Engineer: One glutamate on a helix of the target, a BrnT family toxin from the Rhizobium/Agrobacterium group, is surrounded by polar side chains from our antibody Fv.

Target: MRKHGVGFQTAIRIFENAVLSWVDERAAYGELRHHTIGQIEGVVFLAVIHTDRAGKIRLISARPANRRERKRYDEEIRKRVEP

Starting design: VH: DVQLQESGPSLVKPSQTLSLTCSVTGDSIENYSWSWIRKFPGNRLEYMGFVSLSGNTNYNPSLKSRISITRDTSKNQYYLDLNSVTTEDTATYYCANSYGYYWGQGTLVTVSA VL: DIVLTQSPATLSVTPGNSVSLSCRASQSVSQNLHWYQQKSHESPRLLIKYVKYRISGIPSRFSGSGSGTDFTLSINSVETEDFGMYFCQQDIFNRITFGGGTKLEIK

How should I read the comparisons?

Analyst: Structures and outcomes alike come from computer prediction, with nothing measured. Numbering runs sequentially along each chain. That glutamate is the target's Glu16, hydrogen bonded to heavy-chain Ser54 and Asn56.

Engineer: Summarise what light-chain phenylalanine 93 to leucine, in CDR-L3, does to binding.

Analyst: Predicted binding is enhanced. Leucine keeps the ring's contacts with the target's Ala18, Val19, Leu20 and Ile77, loses Glu76, and adds a backbone hydrogen bond with Val19. The smaller hydrophobic side chain may let the loop settle closer. This becomes the working design.

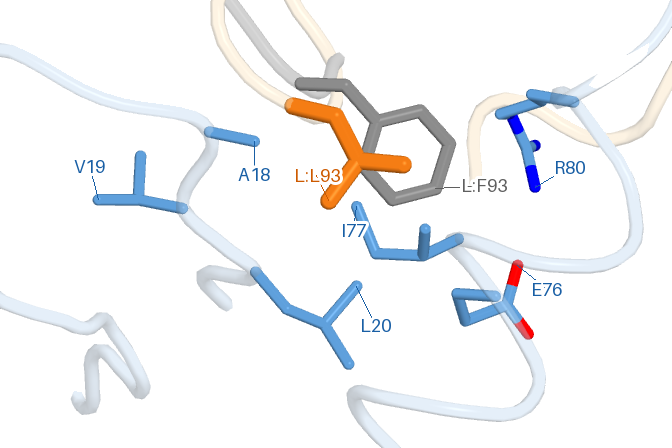
Light-chain phenylalanine 93 (gray) to leucine (orange), with the target's Ala18, Val19, Leu20 and Ile77 in blue. In every panel, a dashed line is a polar contact in that particular model; the text follows the consensus of the predictions, so the two can differ.

Engineer: Would heavy-chain tyrosine 102 to phenylalanine be preferred over the working design?

Analyst: No, neither is predicted to bind better. Both CDR-H3 rings rest against the target's Ala54, so the hydroxyl seems dispensable.

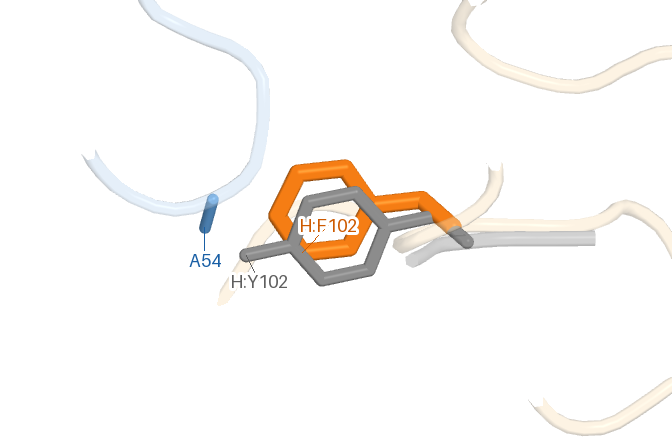
Heavy-chain tyrosine 102 to phenylalanine, beside the target's Ala54.

Engineer: How would binding shift with heavy-chain tyrosine 99 to alanine?

Analyst: It is not expected to shift. Tyrosine lies against the target's Gly55 and Ile57, while alanine only grazes Asp52 and Gly55. This CDR-H3 ring apparently contributes little.

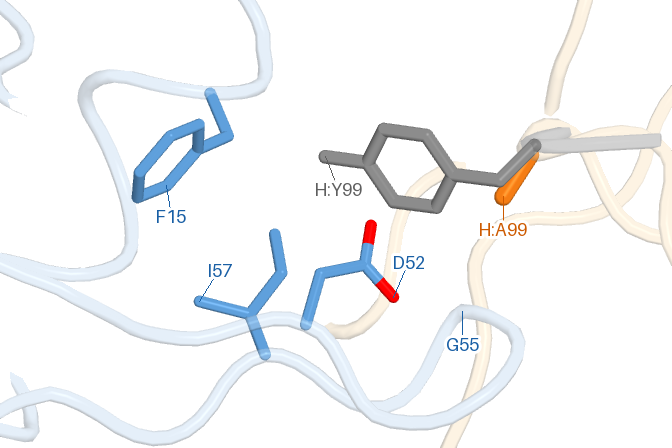
Heavy-chain tyrosine 99 to alanine, with the target's Asp52, Gly55 and Ile57.

Engineer: Is heavy-chain tyrosine 32 to methionine likely to be harmful?

Analyst: No, it is predicted to be neutral. Methionine covers the target's Gly55 and Lys56 from CDR-H1, as tyrosine does. Heavy-chain Asn31 and Leu53 lose contacts without evident cost.

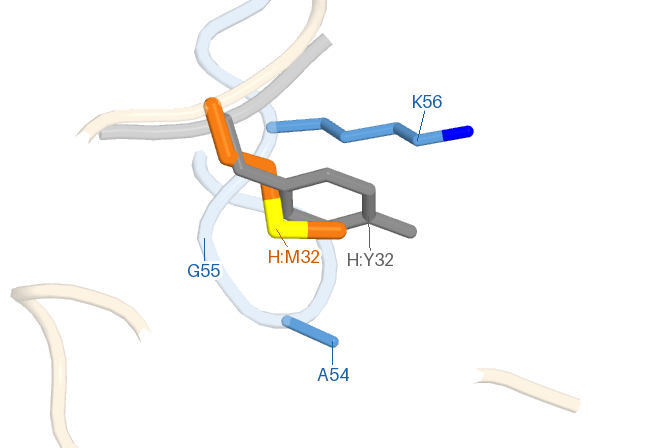
Heavy-chain tyrosine 32 to methionine, against the target's Gly55 and Lys56.

Engineer: I'm considering ordering heavy-chain tyrosine 99 to serine. Better or worse?

Analyst: Neither, computed binding is about the same. Serine trades the ring's packing for a hydrogen bond to the target's Gly55 backbone. Since alanine is tolerated too, that bond need not be compensating for anything.

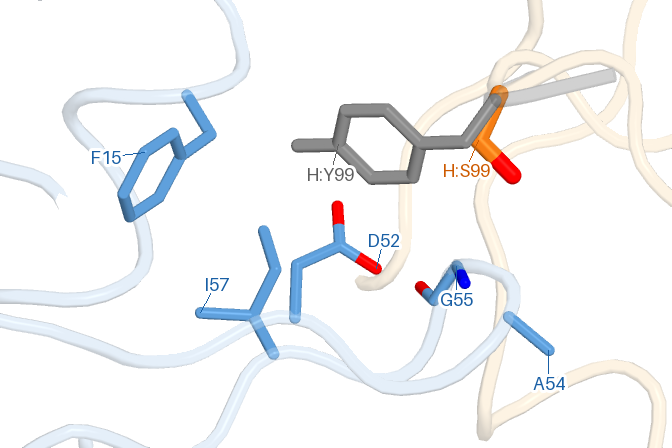
Heavy-chain tyrosine 99 to serine, near the target's Gly55 and Ile57.

Engineer: What is the consequence of light-chain serine 28 to glutamine?

Analyst: Predicted binding is unaltered. A backbone hydrogen bond from CDR-L1 to the target's Arg80 disappears, and glutamine finds no stable partner, so that bond looks expendable.

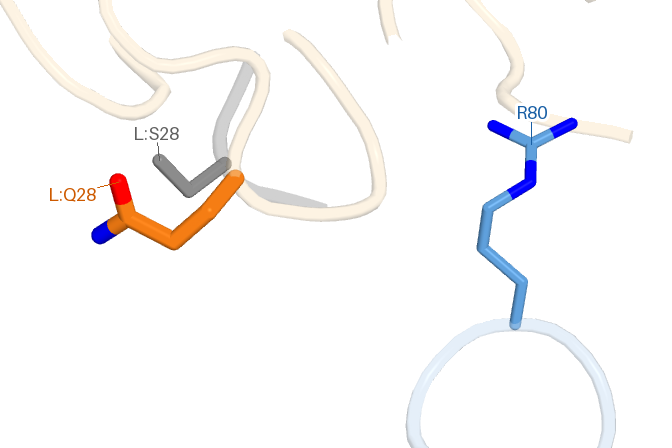
Light-chain serine 28 to glutamine, near the target's Arg80.

Engineer: Would heavy-chain serine 33 to histidine beat the working design?

Analyst: Yes, it is predicted to bind better. Serine makes no lasting contact from CDR-H1, whereas histidine reaches the target's Phe15. Ring against ring plausibly fills unused space, although light-chain Ile92 loses touch with the target's Arg80. Histidine is carried forward.

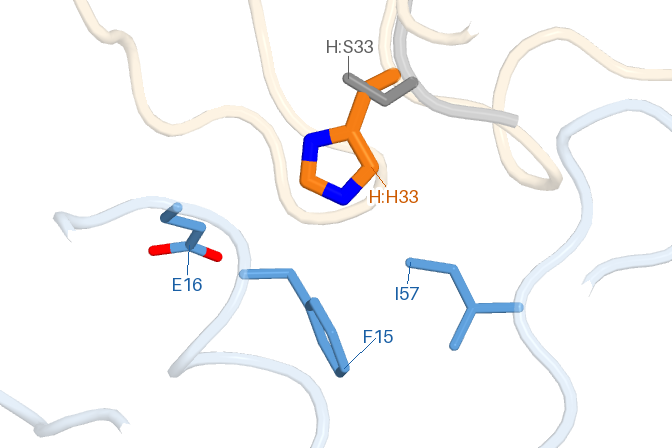
Heavy-chain serine 33 to histidine, with the target's Phe15, Glu16 and Ile57.

Engineer: What happens with heavy-chain tyrosine 99 to aspartate and tyrosine 101 to asparagine, plus light-chain tyrosine 53 to phenylalanine and leucine 93 to serine?

Analyst: Predicted binding weakens greatly. The variant cannot be placed reliably on the target, so its contacts are unknown. It gives up leucine's hydrophobic bulk and the tyrosine hydroxyls that bond to the target's Asp52 and Glu25, but no single substitution can be blamed.

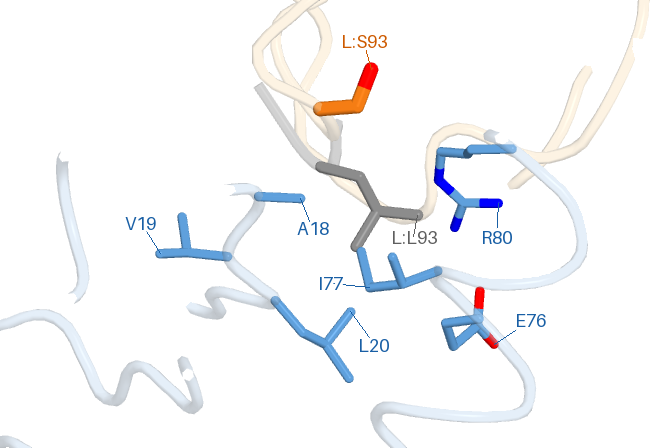
Light-chain leucine 93 to serine, with the target's Ala18, Leu20 and Ile77.

Engineer: Is light-chain leucine 93 to valine likely to hurt?

Analyst: Yes, the predicted harm is large. Valine retains only the target's Ala18, losing Leu20, Glu76, Ile77, Arg80 and the Val19 backbone bond. Hydrophobicity alone seems insufficient: leucine and phenylalanine span this patch, while valine is shorter and branches next to the backbone.

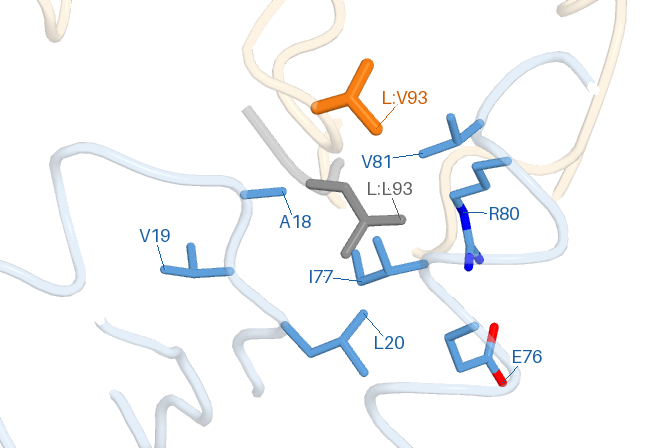
Light-chain leucine 93 to valine, with the target's Ala18, Val19, Leu20 and Ile77.

Engineer: Should I order heavy-chain phenylalanine 50 to tyrosine and serine 52 to proline, with light-chain asparagine 32 to tyrosine and leucine 93 to alanine?

Analyst: Predicted binding drops steeply, and no dependable bound arrangement emerges. Both heavy-chain positions contact the target's Glu16 in the working design, and proline cannot supply serine's hydrogen bond. Alanine is also shorter than valine. Either could matter, but the four effects cannot be separated.

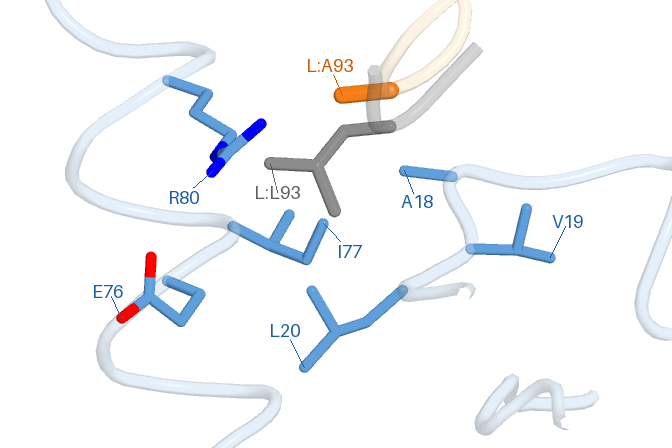
Light-chain leucine 93 to alanine, with the target's Ala18, Leu20 and Ile77.

Engineer: Summarise light-chain lysine 49 to arginine, in the framework.

Analyst: Computed binding is unchanged. Lysine only brushes the target's Asp52, and arginine makes no persistent contact in this variant, despite its complementary charge.

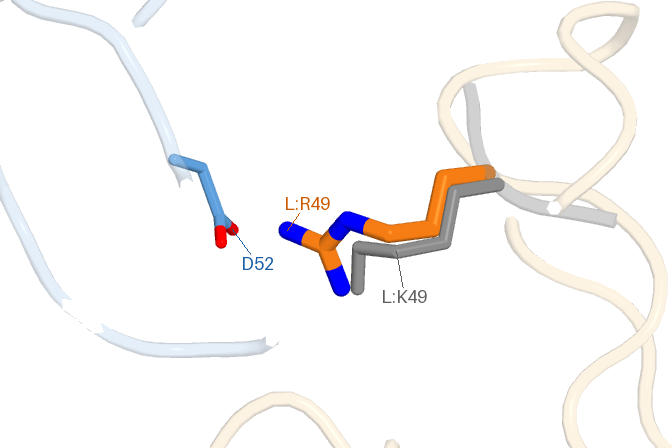
Light-chain lysine 49 to arginine, near the target's Asp52.

Engineer: Is heavy-chain aspartate 27 to alanine preferable to the working design?

Analyst: No, they are predicted to bind alike. CDR-H1 loses its salt bridge to the target's Lys56, perhaps cheaply because water competes well for surface charges.

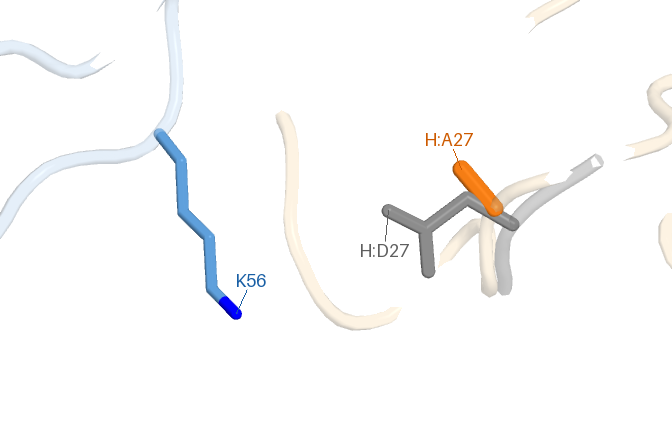
Heavy-chain aspartate 27 to alanine, near the target's Lys56.

Engineer: How would binding move with light-chain tyrosine 53 to phenylalanine alone?

Analyst: It is predicted to hold steady. The CDR-L2 ring still sits on the target's Val23 and Leu32, and only the hydrogen bond to Glu25 goes. By itself, then, this substitution doesn't explain the earlier combined loss.

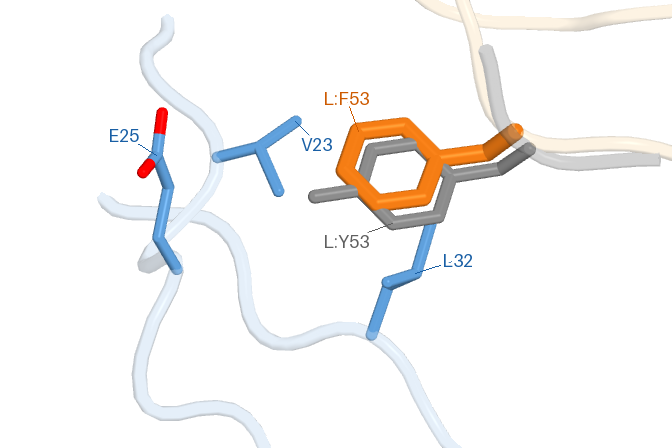
Light-chain tyrosine 53 to phenylalanine, with the target's Val23, Glu25 and Leu32.

Engineer: Is light-chain serine 28 to glycine likely to do harm?

Analyst: No, the prediction is neutral. Serine now just skims the target's Arg80, while glycine forms a backbone hydrogen bond to it. As with glutamine, that bond seems to matter little.

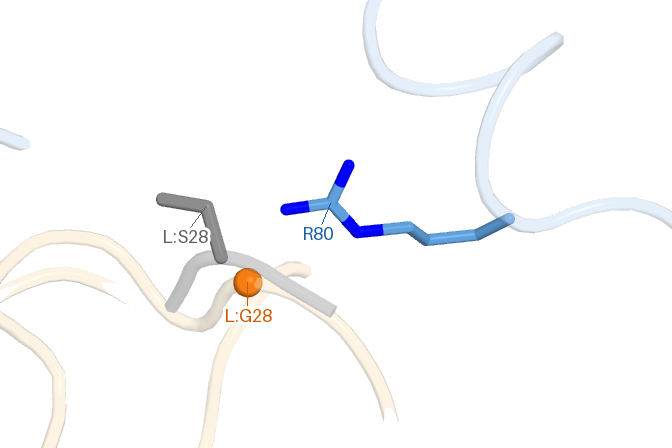
Light-chain serine 28 to glycine, beside the target's Arg80.

Engineer: If I order light-chain serine 30 to leucine, is it better or worse?

Analyst: Better, predicted binding improves. Serine has no consistent partner, while leucine lightly touches the target's Leu20 and Glu76 from CDR-L1. It may extend the hydrophobic cover beside light-chain Leu93, which loses its contact with the target's Arg80, but such faint contacts explain little. It joins the working design.

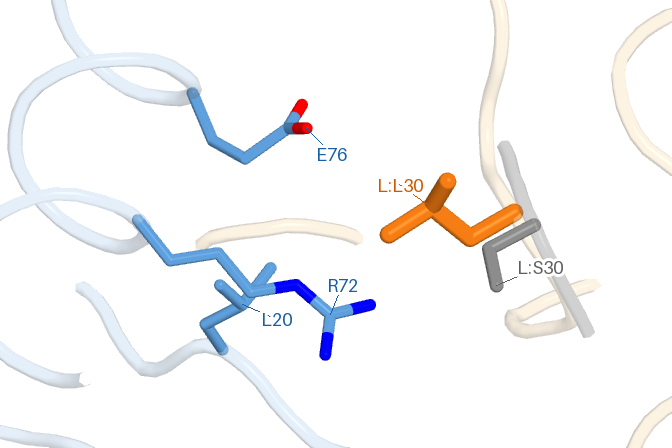
Light-chain serine 30 to leucine, with the target's Leu20, Arg72 and Glu76.

Engineer: What follows from heavy-chain tyrosine 99 to arginine?

Analyst: Modelled binding stays level. Arginine keeps the contacts with the target's Gly55 and Ile57 and adds a salt bridge to Asp52, but heavy-chain Tyr101 loses its hydrogen bond to that aspartate. The exchange may simply cancel.

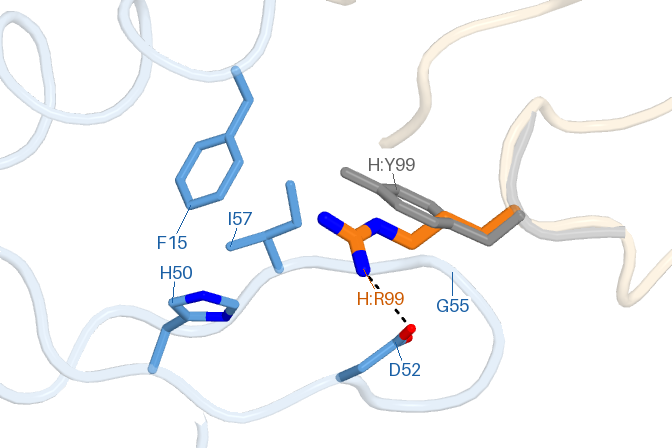
Heavy-chain tyrosine 99 to arginine, with the target's Asp52, Gly55 and Ile57.

Engineer: Would you prefer heavy-chain tyrosine 102 to tryptophan, with light-chain tyrosine 50 to phenylalanine, isoleucine 92 to leucine and leucine 93 to arginine?

Analyst: No, the working design is predicted to bind far better. Both new rings keep their predecessors' contacts, and light-chain Leu92 reaches the target's Ile77. Arginine, however, loses the target's Leu20 and the Val19 bond, while light-chain Asn94 swaps backbone bonds with the target's Phe15 and Asn17 for one with Ala18. A charge on this hydrophobic patch is a plausible cause, though not isolated.

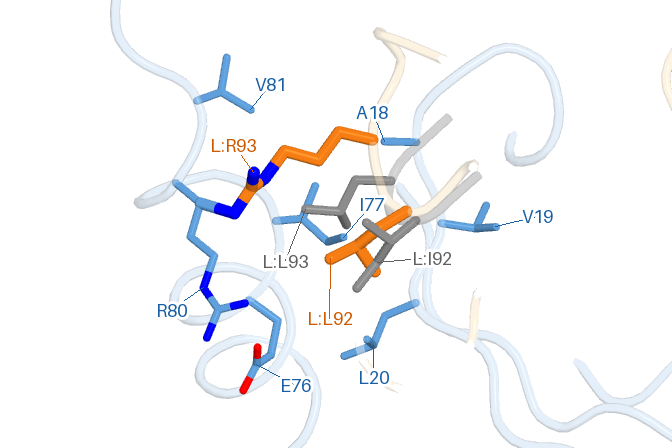
Light-chain leucine 93 to arginine and isoleucine 92 to leucine, with the target's Ala18, Leu20 and Ile77.

Engineer: How would binding shift with heavy-chain serine 54 to asparagine and glycine 100 to leucine, plus light-chain lysine 49 to arginine and aspartate 91 to asparagine?

Analyst: It is predicted to strengthen, and all four are kept. Heavy-chain Asn54 preserves the hydrogen bond to the target's Glu16, and light-chain Arg49 now forms a salt bridge with the target's Asp52. The other two make no stable contact. In CDR-H3, Ser98 gains a bond to the target's Gly55 backbone while Tyr99 and Tyr101 shed contacts. The arginine alone is neutral in an earlier design, so credit stays with the group.

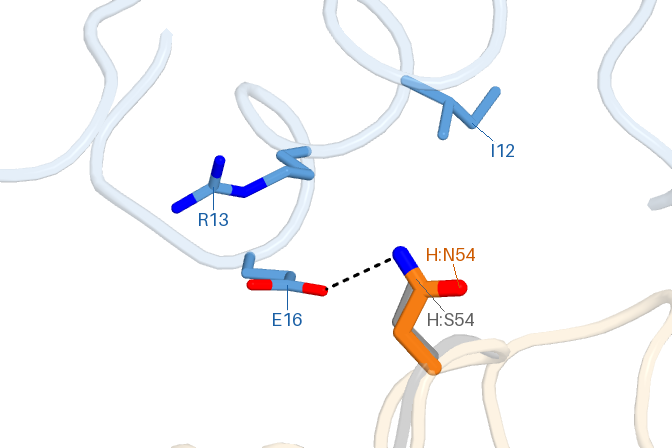
Heavy-chain serine 54 to asparagine, with the target's Ile12, Arg13 and Glu16.

Engineer: Which design comes out best?

Analyst: That last variant, with a confidently modelled interface and far better predicted binding than the start. It carries heavy-chain His33, Asn54 and Leu100, and light-chain Leu30, Arg49, Asn91 and Leu93.

Final design: VH: DVQLQESGPSLVKPSQTLSLTCSVTGDSIENYHWSWIRKFPGNRLEYMGFVSLNGNTNYNPSLKSRISITRDTSKNQYYLDLNSVTTEDTATYYCANSYLYYWGQGTLVTVSA VL: DIVLTQSPATLSVTPGNSVSLSCRASQSVLQNLHWYQQKSHESPRLLIRYVKYRISGIPSRFSGSGSGTDFTLSINSVETEDFGMYFCQQNILNRITFGGGTKLEIK

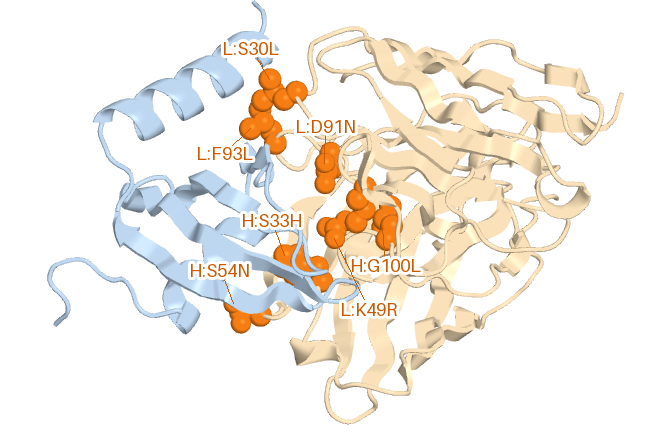
The final complex, with the target pale blue, the binder pale orange and side chains differing from the start as orange spheres.

Engineer: So what does this target want from a binder?

Analyst: The predictions favor leucine at light-chain 93, spanning the target's Ala18, Leu20 and Ile77 and bonding backbone to backbone with Val19. They also favor histidine at heavy-chain 33 against the target's Phe15, and leucine at light-chain 30. The best design keeps hydrogen-bond donors at heavy-chain 52, 54 and 56 around the target's Glu16, and light-chain rings at 50 and 53 over the target's Val23, though neither feature's necessity is tested alone.

Heavy-chain 27, 32, 99 and 102 and light-chain 28 tolerate the single substitutions tried, and an extra salt bridge or hydrogen bond is no guarantee of gain. The predictions disfavor valine at light-chain 93 and, less certainly because they come in combinations, alanine, serine or arginine there.